A nanobody against UPF0125 protein E6H57_08015

An aspartate sits on a short helix of our target, a negative charge among alanines, valines and leucines, with a beta strand close by. The target is UPF0125 protein E6H57_08015 from Pseudomonadota, or possibly one domain of it. All structures and changes in binding here come from computation, and none has been measured.

Target sequence: MATIRVEVVYARPEGADAVTVRLASDATVADALVASGILQRHPEALGSKVGIFGKLVAHDVRIADGDRVEIYRPLAIDPKEARRARAKQSKAARARRKRVR

Starting nanobody: QVQLVESGGGLVQPGGSLRLSCAASGIDILFAILGWYRQAPGKQRELVARSYFLGIKHYADSVKGRFTISRDNDKSTVYLQMNSLKPEDTAVYYCNIKSPNTPEFSLDESWGQGTQVTVSS

The two are predicted to dock like this:
Amino acid sequence: MATIRVEVVYARPEGADAVTVRLASDATVADALVASGILQRHPEALGSKVGIFGKLVAHDVRIADGDRVEIYRPLAIDPKEARRARAKQSKAARARRKRVR
Amino acid sequence: QVQLVESGGGLVQPGGSLRLSCAASGIDILFAILGWYRQAPGKQRELVARSYFLGIKHYADSVKGRFTISRDNDKSTVYLQMNSLKPEDTAVYYCNIKSPNTPEFSLDESWGQGTQVTVSS
Repeated sequence: MATIRVEVVYARPEGADAVTVRLASDATVADALVASGILQRHPEALGSKVGIFGKLVAHDVRIADGDRVEIYRPLAIDPKEARRARAKQSKAARARRKRVR
Repeated sequence: QVQLVESGGGLVQPGGSLRLSCAASGIDILFAILGWYRQAPGKQRELVARSYFLGIKHYADSVKGRFTISRDNDKSTVYLQMNSLKPEDTAVYYCNIKSPNTPEFSLDESWGQGTQVTVSS
């Protein structure tokens, strides 16, 4: 039985969400992210960069038993830009345009 | 539980186009890893295209610029648009979906039955 155990961590100043996933021995970073369920629990981390022991890695990189996959928070942006971006997050308005009729 | 049904294959002349569809039931594909694989007679199955969540995509070198993977999350459907088809693209094409197995913290991998694409002059 060729399985590996990998820890997936999303840490924020408020606390961390960390889980251990069990994967096939040929698993990739993307497999670990999906198996962890962390992106469902923390949707703001979708599209975030990911690292293993502090080094950025692509989604298709193979992982090894005992690896720790870290989901980095989105890069900080100018506070003015952040407020502007949140104001543009009118999901209801965007959804209405796509669901006309 | 999860069922994948491919469609859109067929016979086409070189230079032509086909659009493959894979309808997924029993799964929310938003957080899943989606893929298209192909297998020609006597050859190993190979990855053609993969779609990660949030639109990150990866293509085999042999199809870059000609094939496009896409998804419709509302319809739980995965697509492969194949343009500028070549005889070398002749194969059975398989849809593949990897999804979370909660609460096991592992993956479920699902495969379709395949759809034949034949490119013949």

Numbering is sequential along each chain, not an antibody scheme. The aspartate is the target's Asp31, and it forms a salt bridge with the nanobody's Lys98. From the same loop, CDR3, Leu107 rests on target Leu23, Asp31, Val34 and Ala35, while Phe105 lies along the strand. CDR1 and CDR2 cover the target from Ala30 to Gly47 in patches, and CDR2 also reaches its His59.

Every mutation is in the nanobody. Each mutant is built on and compared with the template, the best design so far.

What happens with p.Phe31Met, p.Phe53Gln, p.His58Lys and p.Phe105Thr?

Prediction: affinity decreases sharply. In CDR1, Met31 keeps target Gln40 but gives up Leu39 and Leu46. In CDR2, Gln53 retains only Val34 of the target patch that phenylalanine covered, and in CDR3, Thr105 loses target Ser36. Lys58 gains a salt bridge to target Asp60, which apparently cannot make up for uncovering the target's leucines.

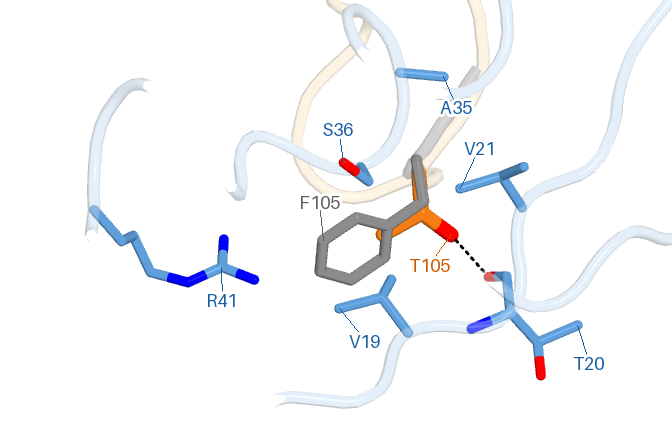
The p.Phe105Thr mutation near target Val19, Val21 and Ser36, with the old side chain gray, the new one orange and target residues blue. The close-ups each come from a single predicted structure, whose polar contacts are dashed; a bond that most other predictions lack is treated as absent in the text.

How about p.Leu54Val, p.Lys98Arg, p.Ser106Tyr and p.Leu107Trp?

Prediction: this is a far poorer predicted binder. It has no reliable modelled position, so we can only reason from the template. There, Leu54 meets target Leu46 and Gly47, and Ser106 grazes the target. The three CDR3 mutations all add bulk near the target helix, so crowding is plausible even though arginine preserves the charge.

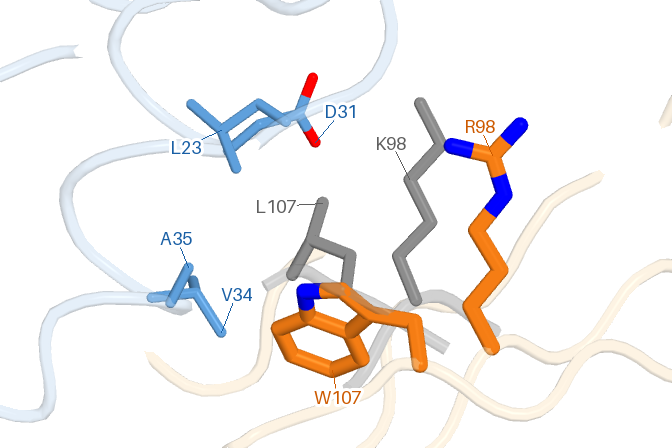
The p.Leu107Trp and p.Lys98Arg mutations with target Leu23, Asp31, Val34 and Ala35.

What do p.Leu30Arg, p.Phe31Tyr, p.Pro100Gln and p.Phe105Asn do together?

Prediction: the mutant outperforms in silico and becomes the template. Arg30 reaches target Leu46, where leucine had no stable partner, and Tyr31 preserves the old ring's contacts. Gln100 trades proline's contact with target Val34 for packing and a backbone hydrogen bond at Ala35. Asn105 loses target Ser36 but keeps Val19, Val21 and the main-chain hydrogen bond to Arg22. The new contacts probably help, though we cannot divide the credit.

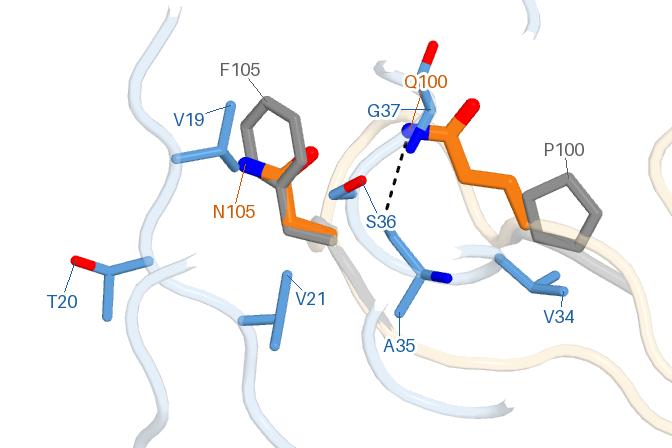
The p.Phe105Asn and p.Pro100Gln mutations beside target Val19, Val21, Val34 and Ala35.

Where do p.Ser99Thr, p.Asn105Tyr and p.Leu107Asp take us?

Prediction: they are predicted to weaken binding greatly. Thr99 skims target Val34 just as serine did, Tyr105 recovers target Ser36, and the nanobody's Glu104 gains a salt bridge with target Arg22. But Asp107 abandons leucine's packing and puts a negative charge beside target Asp31. Repulsion and lost hydrophobic contact are the likely costs.

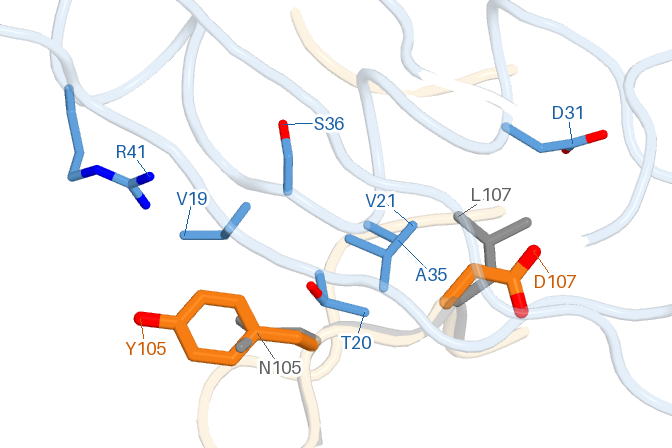
The p.Asn105Tyr and p.Leu107Asp mutations near target Val19, Val21, Asp31 and Ser36.

What should we expect from p.Ile33Ala, p.Ser99Val, p.Asn105Asp and p.Leu107Val?

Prediction: the mutant underperforms badly in silico, and no dependable complex emerges. In the template, Ile33 and Leu107 both lean on target Val34, so shortening both may leave the helix poorly covered. The effects of Val99 near that valine and of a charge on the strand-facing residue 105 remain unknown.

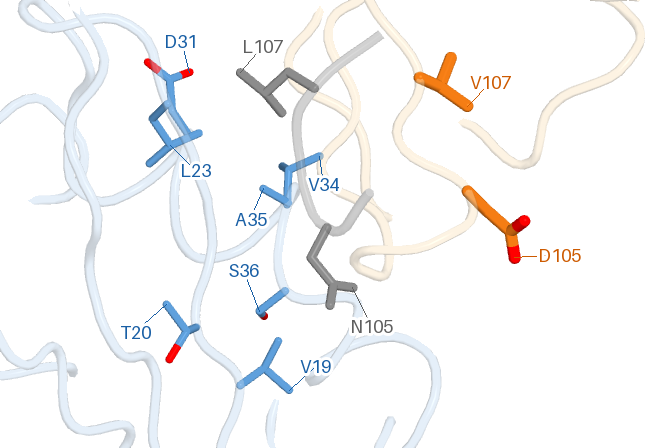
The p.Leu107Val and p.Asn105Asp mutations, overlaid on the template's pose, with target Val19, Leu23, Asp31 and Val34.

And if we introduce p.Tyr52Leu and p.Thr102Pro?

Prediction: affinity is essentially unchanged, and the template stays. Leu52 in CDR2 keeps tyrosine's contact with target Ala30 and adds His59. Residue 102 in CDR3 makes no lasting contact before or after. Position 52 seems able to do without an aromatic ring.

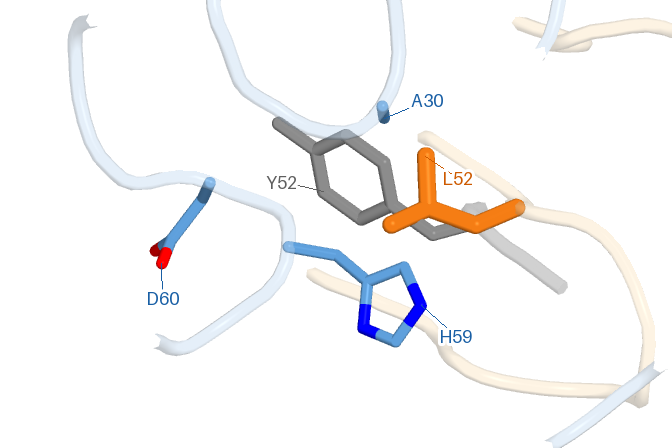
The p.Tyr52Leu mutation beside target Ala30, His59 and Asp60.

How does a mutant with p.Arg30Val, p.Gln100Thr and p.Leu107Tyr fare?

Prediction: it is a much poorer predicted binder. Val30 only brushes target Leu46, and Thr100 shifts its hydrogen bond from the backbone of target Ala35 to that of Val34. Tyr107 keeps leucine's partners and even hydrogen-bonds to target Asp31, yet Asn105 loses its hold on the target strand. Perhaps the larger ring displaces the loop: a mutation's neighbors deserve as much attention as its own contacts.

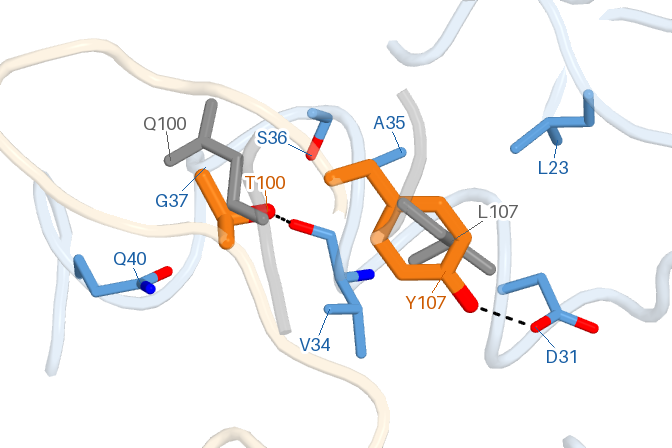
The p.Leu107Tyr and p.Gln100Thr mutations with target Leu23, Asp31, Val34 and Ala35.

What follows from p.Tyr52Leu, p.Phe53Leu, p.Leu54Gly and p.Lys98Gly?

Prediction: affinity decreases steeply, with no trustworthy placement on the target. Three consecutive CDR2 side chains shrink, including Phe53, which spanned target residues such as Val34, Leu39 and Leu46. Gly98 cannot pair with target Asp31. Since Leu52 was tolerated earlier, suspicion falls on the others, especially the lost lysine.

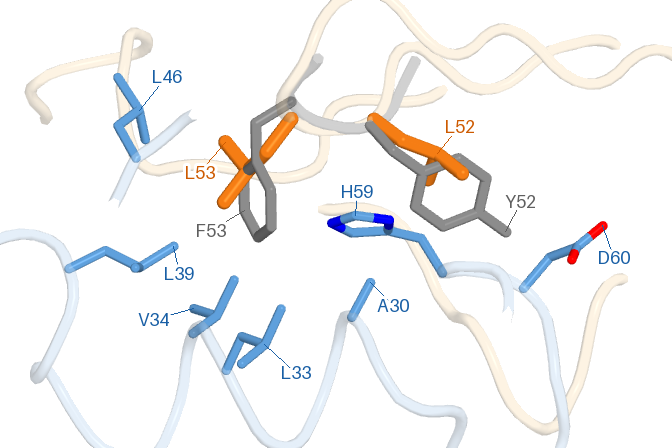
The p.Phe53Leu and p.Tyr52Leu mutations, superimposed on the template's pose, with target Ala30, Val34, Leu39, Leu46 and His59.

What comes of p.Tyr31Arg with p.Tyr52Arg?

Prediction: the pair is predicted to weaken binding severely. Again the model cannot place the nanobody with confidence. Tyr31 lay on target Leu39, Gln40 and Leu46, and Tyr52 on target Ala30. Flexible, charged arginines may be poor replacements for rings on such largely nonpolar surfaces.

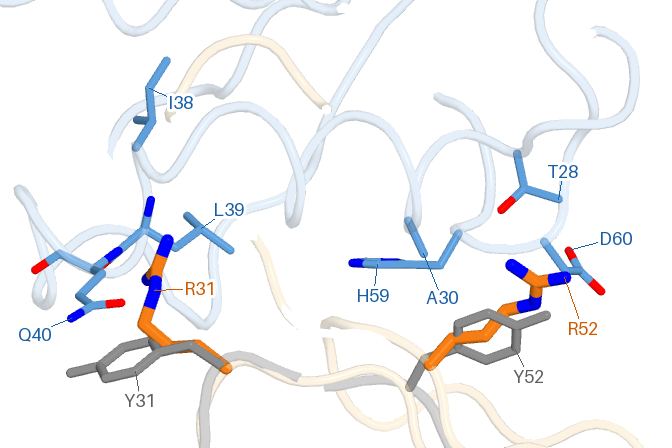
The p.Tyr52Arg and p.Tyr31Arg mutations, laid over the template's pose, near target Ala30, Leu39, Gln40 and His59.

What is the effect of p.Arg30Gly, p.Ser99Tyr, p.Asn105Asp and p.Leu107Gly?

Prediction: this mutant strongly underperforms in silico, and its binding geometry is unresolved. The glycines remove side chains that met target Leu46 and the helix around Asp31. Tyr99 adds bulk near target Val34, and Asp105 adds charge by the strand. Emptying position 107 is a likely contributor, though not an isolated one.

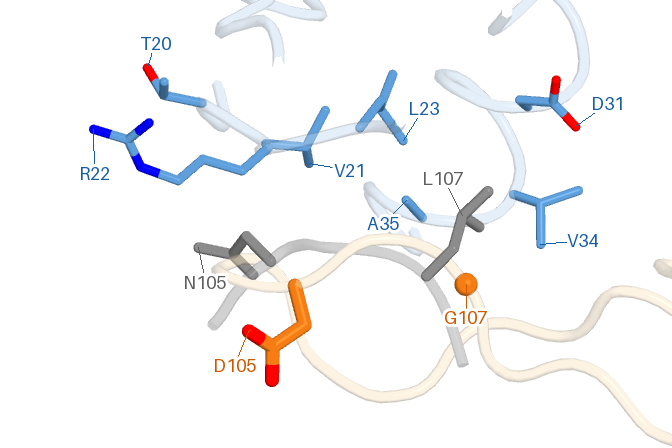
The p.Asn105Asp and p.Leu107Gly mutations with target Val21, Arg22, Leu23 and Asp31.

How do p.Tyr52Gly and p.Ser106Trp compare with the template?

Prediction: affinity decreases by a wide margin. Gly52 loses target Ala30, while Trp106 lies against target Arg22, which serine hardly reached. The added contact evidently does not compensate. The cause could be the gap at 52, a more flexible CDR2 or the bulk at 106.

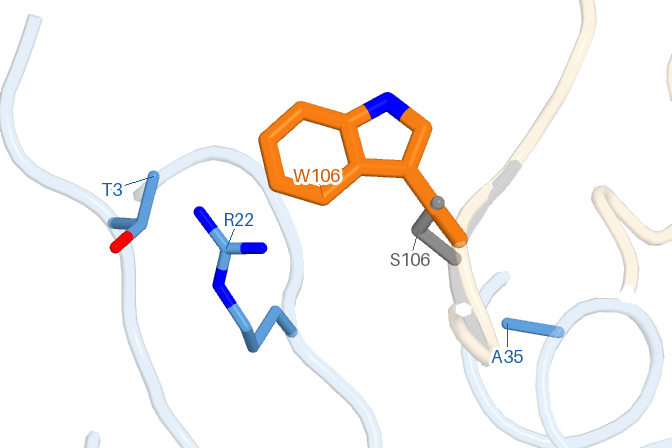
The p.Ser106Trp mutation beside target Thr3, Arg22 and Ala35.

What about p.Leu54Phe and p.Ile56Leu, both in CDR2?

Prediction: the mutant performs about the same in silico and is not carried forward. Phe54 meets target Leu46 and Gly47 as leucine did, and Leu56 eases away from target His59. The larger hydrophobic group finds no new partner, which may be why little changes.

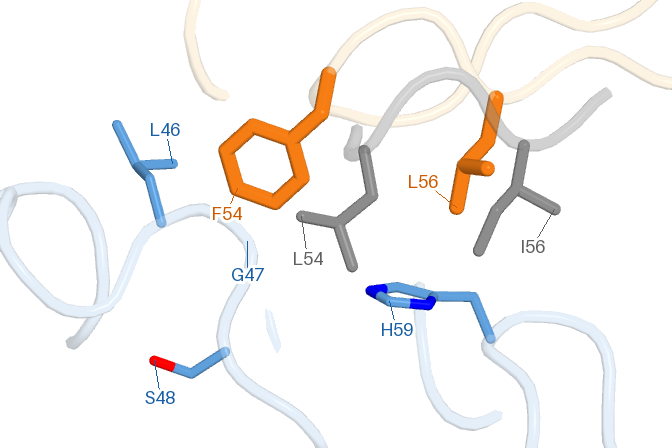
The p.Leu54Phe and p.Ile56Leu mutations near target Leu46, Gly47 and His59.

What do we get from p.Tyr52Thr, p.Leu54Gly and p.Ser106Leu?

Prediction: affinity holds roughly level, so we keep the template. Thr52 retains target Ala30 and adds a hydrogen bond to His59, and Leu106 settles against target Arg22. Meanwhile, Gly54 scarcely reaches target Leu46 and Gly47, Asn105 loses its main-chain bond to target Arg22, and Leu107 leaves target Ala35. Gains and losses may cancel, but a side chain at 54 appears dispensable here.

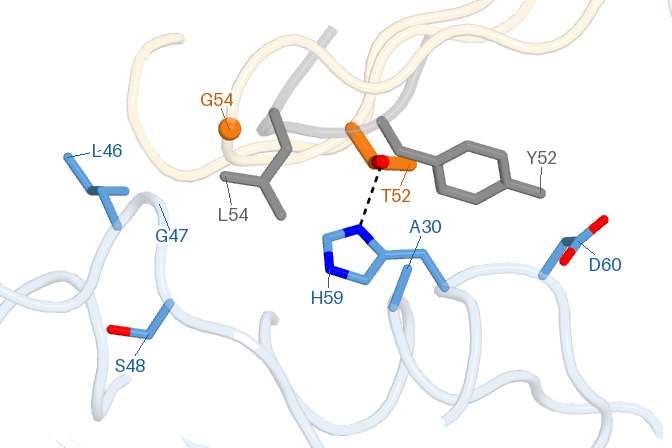
The p.Tyr52Thr and p.Leu54Gly mutations with target Ala30, Leu46, Gly47 and His59.

What happens with p.Ala32Asn, p.Ile56Ser and p.Ser99Thr?

Prediction: this is a better predicted binder, and it becomes the template. Asn32 in CDR1 comes into faint contact with target Val34, Ser56 loosens isoleucine's contact with target His59, and Thr99 grazes target Val34 as serine did. These small shifts do not explain the gain. Notice that Thr99 also appeared in a much poorer mutant, so sharing in a loss does not condemn a mutation.

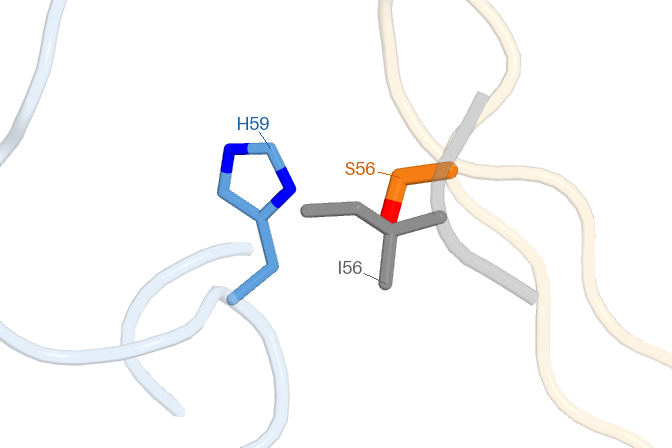
The p.Ile56Ser mutation beside target His59.

How does the new template respond to p.Phe53Leu and p.Leu54Asp?

Prediction: affinity increases, and both mutations are carried forward. Leu53 keeps target Val34 and Leu46 while giving up Ala30, Leu33, Leu39 and His59. Asp54 leaves target Leu46 and Gly47 for His59. Aspartate could be a good polar partner for histidine, but only packing is modelled, so the reason is uncertain. Broader contact is not always favored.

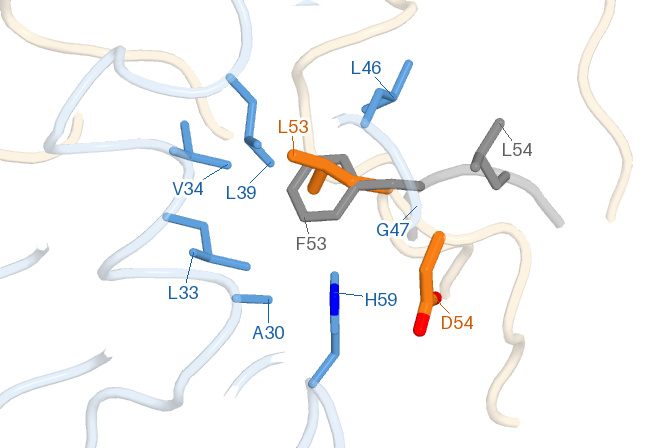
The p.Phe53Leu and p.Leu54Asp mutations with target Val34, Leu39, Leu46 and His59.

And what of p.Tyr31Trp with p.Lys98Leu?

Prediction: they are predicted to weaken binding substantially. Trp31 has the same target partners as tyrosine, namely Leu39, Gln40, Pro43 and Leu46. Leu98, however, only skims target Asp31 and Val34, and the salt bridge is gone. That loss is the most likely cause, although tryptophan's bulk is not ruled out.

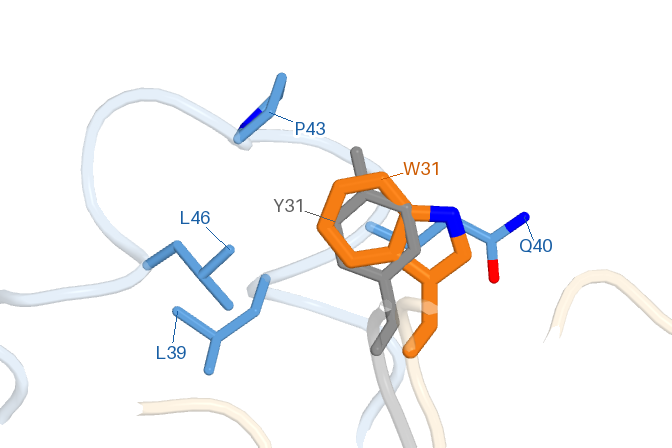
The p.Tyr31Trp mutation against target Leu39, Gln40, Pro43 and Leu46.

The best design is therefore the template that acquired Leu53 and Asp54. It also carries Arg30, Tyr31, Asn32, Ser56, Thr99, Gln100 and Asn105. It is a far better predicted binder than the starting nanobody, and its interface is modelled with confidence.

Best design: QVQLVESGGGLVQPGGSLRLSCAASGIDIRYNILGWYRQAPGKQRELVARSYLDGSKHYADSVKGRFTISRDNDKSTVYLQMNSLKPEDTAVYYCNIKTQNTPENSLDESWGQGTQVTVSS

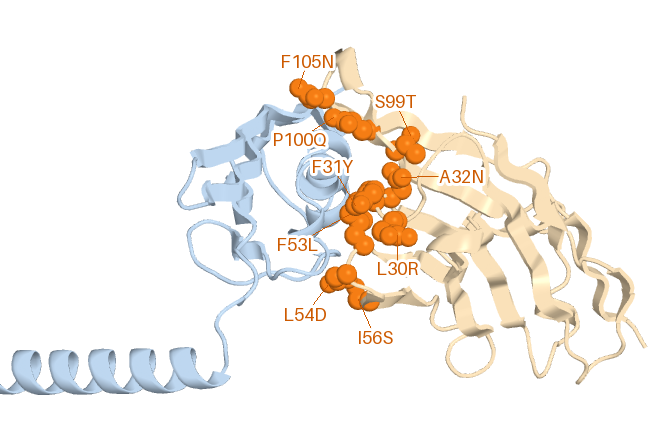
The whole final complex, with the target pale blue, the nanobody pale orange and side chains that differ from the start as orange spheres.

So what does this target want? The predictions favor Lys98 opposite target Asp31, and the medium-sized, hydrophobic Leu107 against target Leu23, Val34 and Ala35. Every mutant that replaced either fared far worse, though always with other mutations present. They also favor a ring such as Tyr31 over target Leu39 and Leu46, with Arg30 beside it, and nonpolar Ile33 and Leu53 on target Val34. Gln100 offers a hydrogen bond to the target helix's backbone, while residue 105 bonds to the strand through its main chain and need not be aromatic.

CDR2 allows more choice: tyrosine, leucine or threonine can serve at 52, and the best design has polar residues at 54 and 56. The predictions argue against negative charge beside target Asp31, shrinking or enlarging Leu107, uncovering the target's leucines, and adding contacts at the expense of these central ones.